# Fitting a helical minibinder to a Cys-tRNA deacylase

The site on the Flaviflexus Cys-tRNA(Pro)/Cys-tRNA(Cys) deacylase posed a mixed chemical problem. Nonpolar side chains lay among charged ones, so a partner had to cover greasy surface while accommodating the polar groups around it.

Target sequence: MTTSAISFLQASGKPFRQYETEVDGVDFSSIDIGTYFAEQMGMPGERVYKSLMASAQGTLVMGLIPVTRKISLKNLANAIDKKKATMVPPDQAEEFSGSVIGGISPFGLKTPMPIVIDKGAFAHATIAISGGSRELKVEVTPTDAVELLGAIVADIATD

Starting 90-residue minibinder: GIIEEIEEFLEKDEYDEEERKEIFKDLEKFLNKYANNFDLEWYKDWYEGISDEFEEREDDGEFFDDDDDEVIKELKRFLKQLLKYLKKQQ

All structures and outcomes here were computed, and none was confirmed by experiment. Each trial was compared with the parent sequence, the best design up to that point, which was replaced only where stated. The binder met the target mainly through helices 3 and 4.

## Trial 1: F38→W, E41→P, G49→L, V71→L

In helix 3, F38 lay against target F28, I33, F37, I101, G102 and R134, and E41 against I33. G49 grazed target I71 and L73, while V71 made no steady contact. Together the changes likely disfavored complex formation strongly. W38 gained target V23 but lost I101, and L49 reached M87. Proline, lacking a backbone NH, may have disturbed the helix.

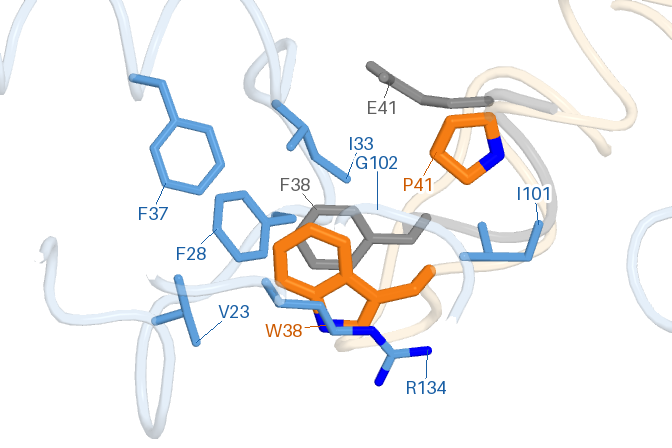
F38→W and E41→P near target F28, I33 and I101, with old side chains gray, new ones orange and target residues blue. In every panel, a dashed line is a polar contact in that particular model; the discussion ignores those that don't recur across predictions.

## Trial 2: F38→I, E41→L, E53→R, E70→N

Besides altering F38 and E41, this trial replaced E53, which had no steady partner, and E70, which brushed target K84. Grafting the changes onto the parent sequence loosened its predicted grip. I38 retained only target R134, suggesting that a short, branched side chain could not span the patch.

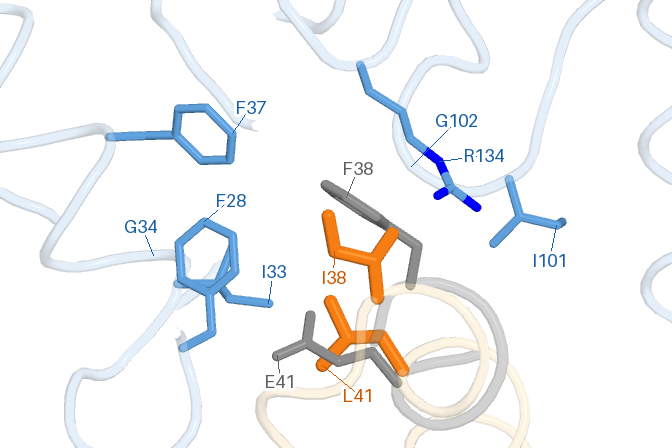
F38→I and E41→L near target F28, I33 and R134.

## Trial 3: N36→D, E74→M

Loop residue N36 rested on target F28 and S29, and E74 of helix 4 hydrogen-bonded to target T86. In silico, the pair looked like a large downgrade. The binder shifted, and although M74 met target T86 and P89, D36 lost its partners and F38 left F28, I33 and F37. Those losses plausibly explained the decline.

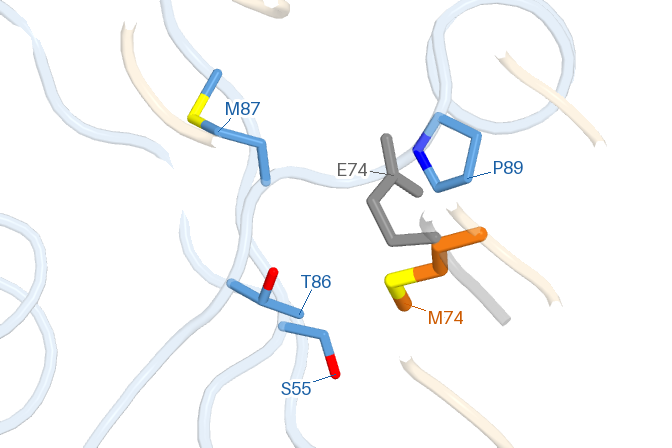
E74→M near target T86 and P89, with the old binder laid onto the new pose.

## Trial 4: W42→Y, Q81→Y

W42 lay among target L52, M53, M87, P90, A93, I101 and I104 and hydrogen-bonded to the V88 backbone. Q81 touched target P89. The changes likely favored complex formation, and both entered the parent sequence.

Y42 kept M87, P90, I101 and the backbone bond, while Y81 stayed against P89. Binder R77 gained hydrogen bonds to target T86 and the M87 backbone. The smaller ring at 42 may have let the helices settle, and aromatic rings suit proline surfaces, but neither change was tested alone.

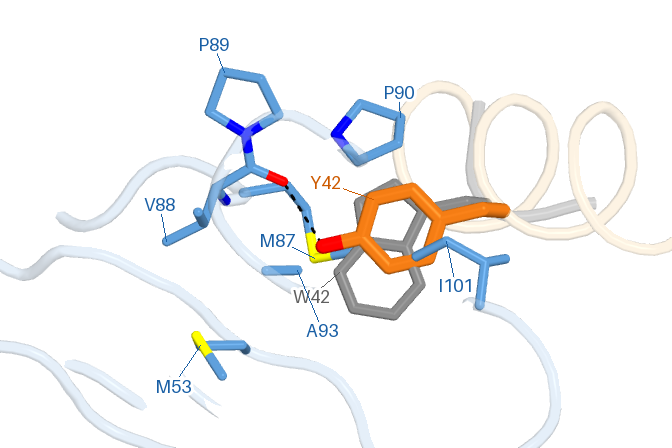
W42→Y near target M87, V88, P90 and I101.

## Trial 5: Y42→Q, Y43→K, E53→Y, E70→A

Y42 occupied its nonpolar site, Y43 covered target P90, E70 now formed a salt bridge with target K84, and E53 remained unpartnered. The changes greatly weakened the predicted grip. No reliable binding arrangement emerged, perhaps because flexible polar chains had replaced neighboring rings.

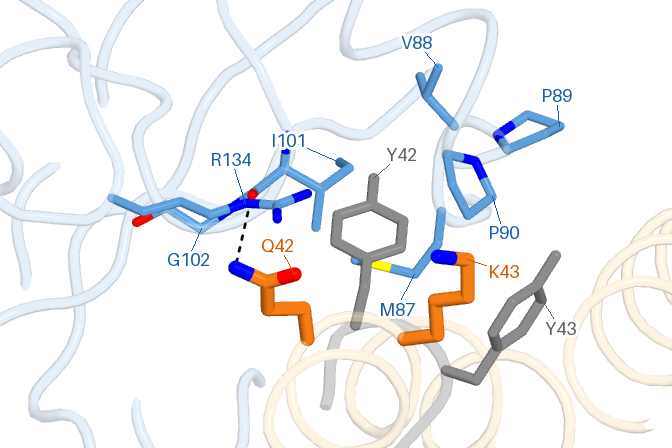
Y42→Q and Y43→K near target M87, P90 and I101.

## Trial 6: N37→F, R77→N

Loop residue N37 skimmed target I33, while R77 bonded to T86 and M87 and lay against P89. By computation, this was a downgrade. The new phenylalanine met target S29, but N77 lost its hydrogen bonds. Binder F38 also lost target V23 and I101, and D45 some contact with K50, so the cost may have been spread across the interface.

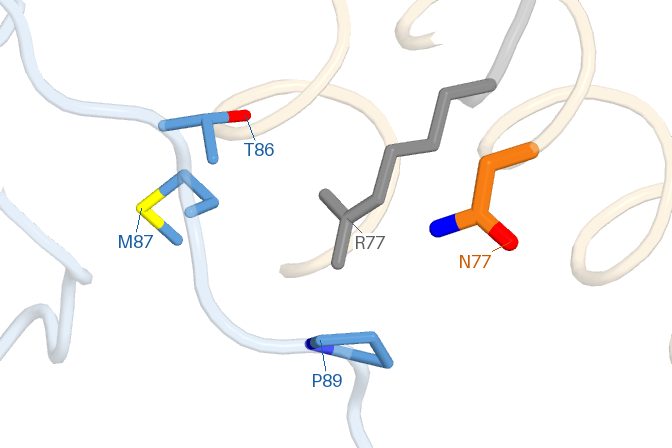
R77→N near target T86, M87 and P89.

## Trial 7: E41→M, Y42→F, K44→M, E53→Q

E41 and K44 lay near target D32, Y42 bonded to the V88 backbone, and E53 had no steady contact. The set likely disfavored complex formation by a wide margin. F42 kept its nonpolar neighbors but lost the hydrogen bond. Tryptophan and tyrosine both carry a donor that phenylalanine lacks, a plausible but unisolated cause.

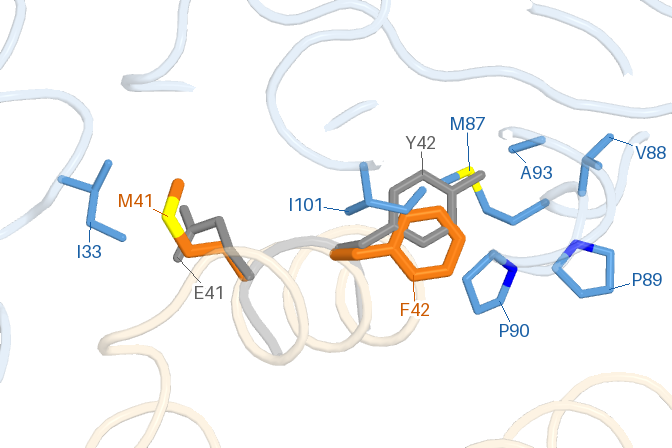
Y42→F and E41→M near target V88, P90 and I33.

## Trial 8: D39→Q, E74→N

D39 formed a salt bridge with target R134 but sat near the like-charged E94, and E74 bonded to T86. Grafting on the amides left the predicted grip about the same. Q39 touched target I101, while N74 and R77 lacked hydrogen bonds to T86. Relief of repulsion may have offset the lost attractions.

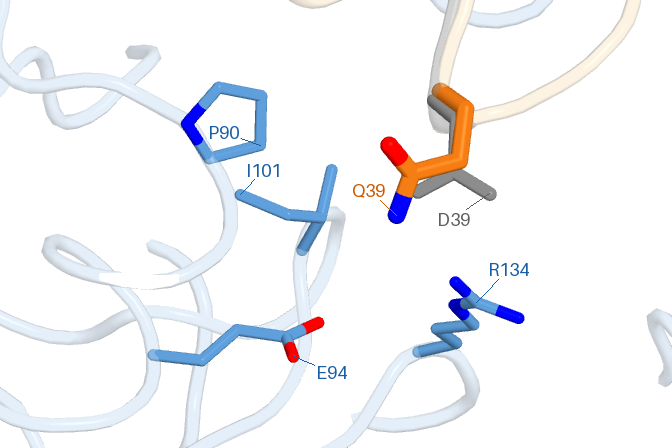
D39→Q near target E94, I101 and R134.

## Trial 9: E41→D, Y43→I, E70→D, E74→P

The old residues touched target I33, P90, K84 and T86, respectively. The modelled result was a downgrade. D41 still met I33 and D70 kept the salt bridge, but I43 lost P90. That loss, or strain from proline in helix 4, could have been responsible.

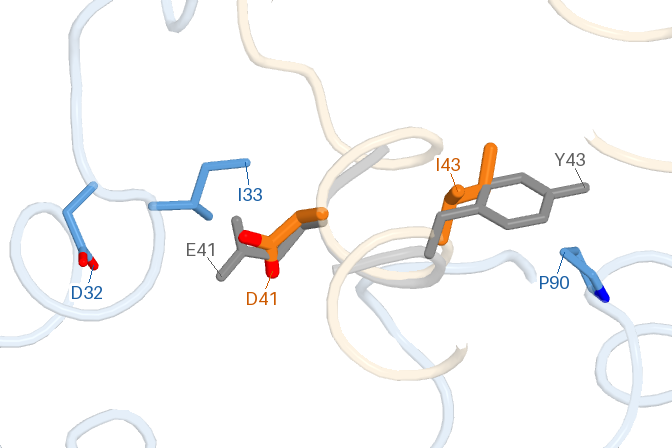
E41→D and Y43→I near target D32, I33 and P90.

## Trial 10: N37→F, E74→S

N37 lightly touched target I33, and E74 bonded to T86. Together the changes likely disfavored complex formation strongly. The binder moved, S74 had no steady partner, N36 left target F28, and F38 lost target V23 and F37. N37→F had also accompanied the decline in trial 6, casting suspicion on a bulky ring in this loop.

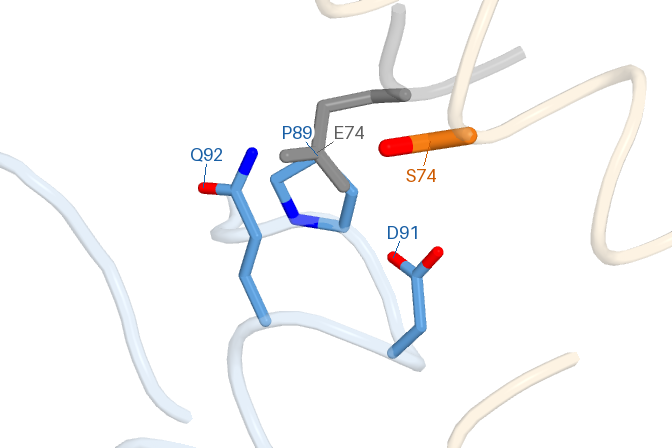
E74→S with target P89, D91 and Q92, and the old binder laid onto the new pose.

## Trial 11: N36→W, D45→V, W46→I, G49→F

N36 touched target F28, and G49 grazed I71 and L73. D45 paired with target K50 beside L52, while W46 covered M87 and P89. The predicted grip loosened sharply, and the binder could not be placed with confidence. Losing both a salt bridge and a broad ring may have contributed.

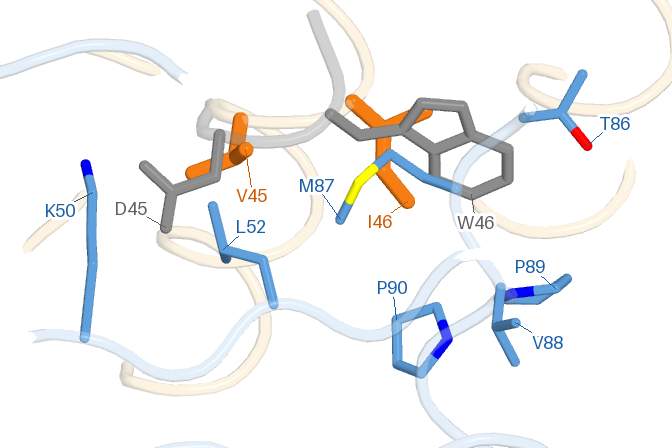
D45→V and W46→I near target K50, L52, M87 and P89.

## Trial 12: E70→P, E74→S

These glutamates bonded to target K84 and T86. Checked in silico, their replacement looked like a wash. Neither new residue made steady contact, implying that both polar links were dispensable and pointing further toward N37→F as the difficulty in trial 10.

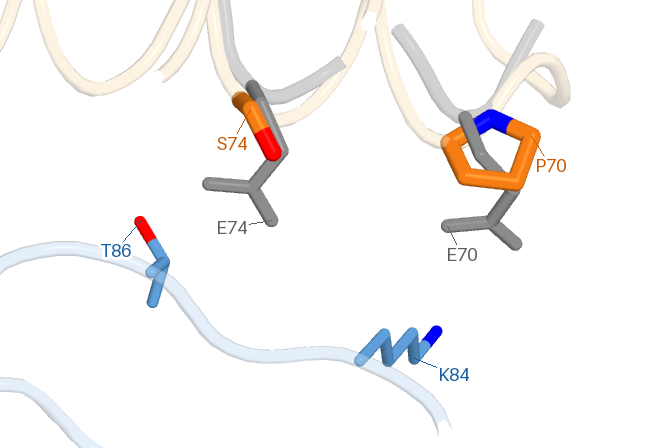
E74→S and E70→P near target T86 and K84.

## Trial 13: F38→Q, E41→W, D45→L, Y81→F

F38 covered its nonpolar patch, E41 touched target I33, D45 paired with K50, and Y81 lay on P89. The changes likely disfavored complex formation heavily. Q38 kept only target F28, I33 and R134. W41 and L45 both met L52, but apparently could not compensate for the lost ring and salt bridge.

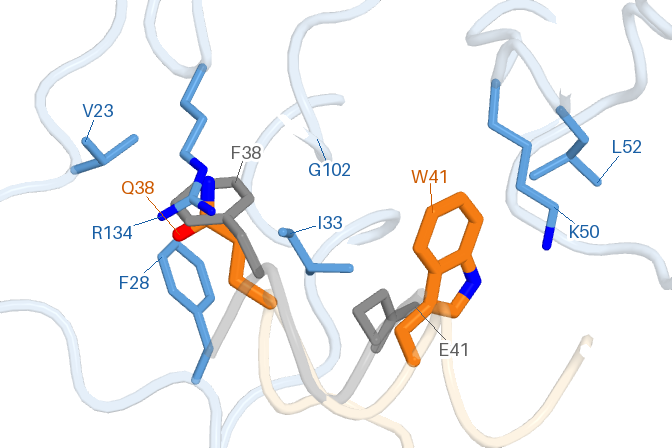
F38→Q and E41→W near target F28, I33, L52 and R134.

## Trial 14: F38→Y, D52→V, K73→E, E74→S

F38 spanned the patch from target V23 to R134, D52 touched T158, K73 had no steady partner, and E74 bonded to T86. Grafting these changes improved the predicted grip, and all entered the parent sequence.

Y38 held target I33, I101, G102 and R134 but released V23, F28 and F37. V52 added target K70 and S72, binder E56 hydrogen-bonded to S72, and Y42 gained P89 and A93. Closer seating of helix 3 may have produced the gain, though no single change could be credited.

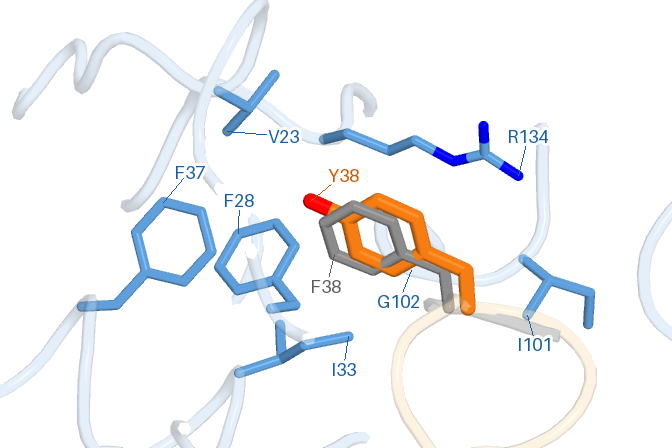
F38→Y near target I33, I101, G102 and R134.

## Trial 15: A35→K, W46→V

Loop residue A35 had no steady contact, while W46 covered target M87 and P89. The computed outcome was a downgrade. K35 reached target D32, but V46 lost P89, probably because valine was too small to replace the indole.

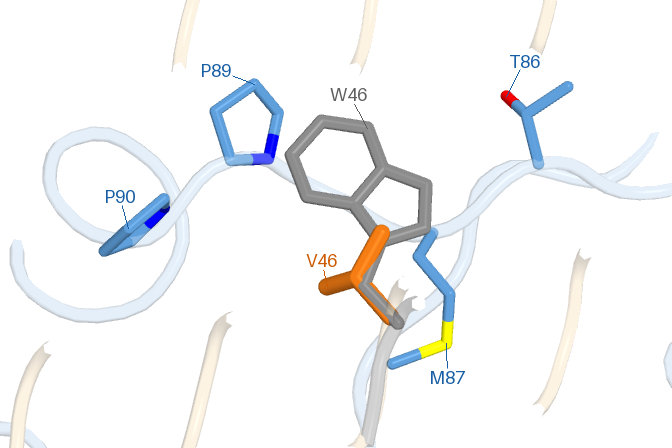
W46→V near target M87 and P89.

## What the target favored

The trial 14 design was best overall, with a confidently modelled interface and predicted binding far better than at the start. It carried F38→Y, W42→Y, D52→V, K73→E, E74→S and Q81→Y.

Final sequence: GIIEEIEEFLEKDEYDEEERKEIFKDLEKFLNKYANNYDLEYYKDWYEGISVEFEEREDDGEFFDDDDDEVIESLKRFLKYLLKYLKKQQ

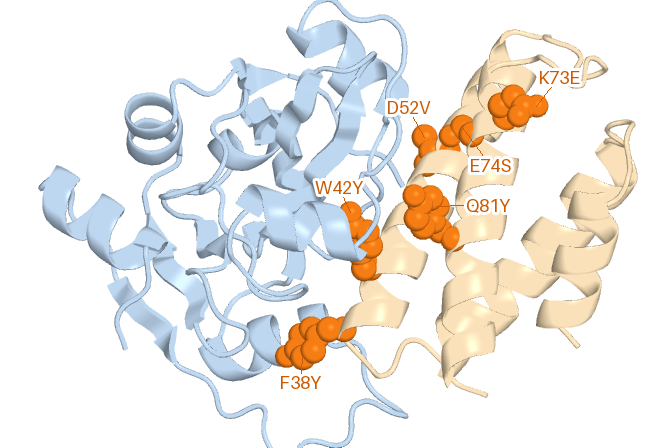
The final complex, with the target pale blue, the binder pale orange and side chains that differ from the start as orange spheres.

The predictions favored aromatic residues along helix 3: tyrosine or phenylalanine at 38 against target I33 and I101, tyrosine at 42 bonding to the V88 backbone, Y43 on P90, and W46 across M87 and P89. They also favored retaining binder D45 opposite target K50, and accommodated valine at 52 beside S72 and tyrosine at 81 on P89. The binder's acids at 39, 70 and 74 appeared replaceable.

Predicted binding fell in designs that stripped those helix 3 rings, removed the donor at 42 or the acid at 45, replaced E41, or put bulky residues at 36, 37 or 49. Because changes always came in groups, these preferences remained inferences.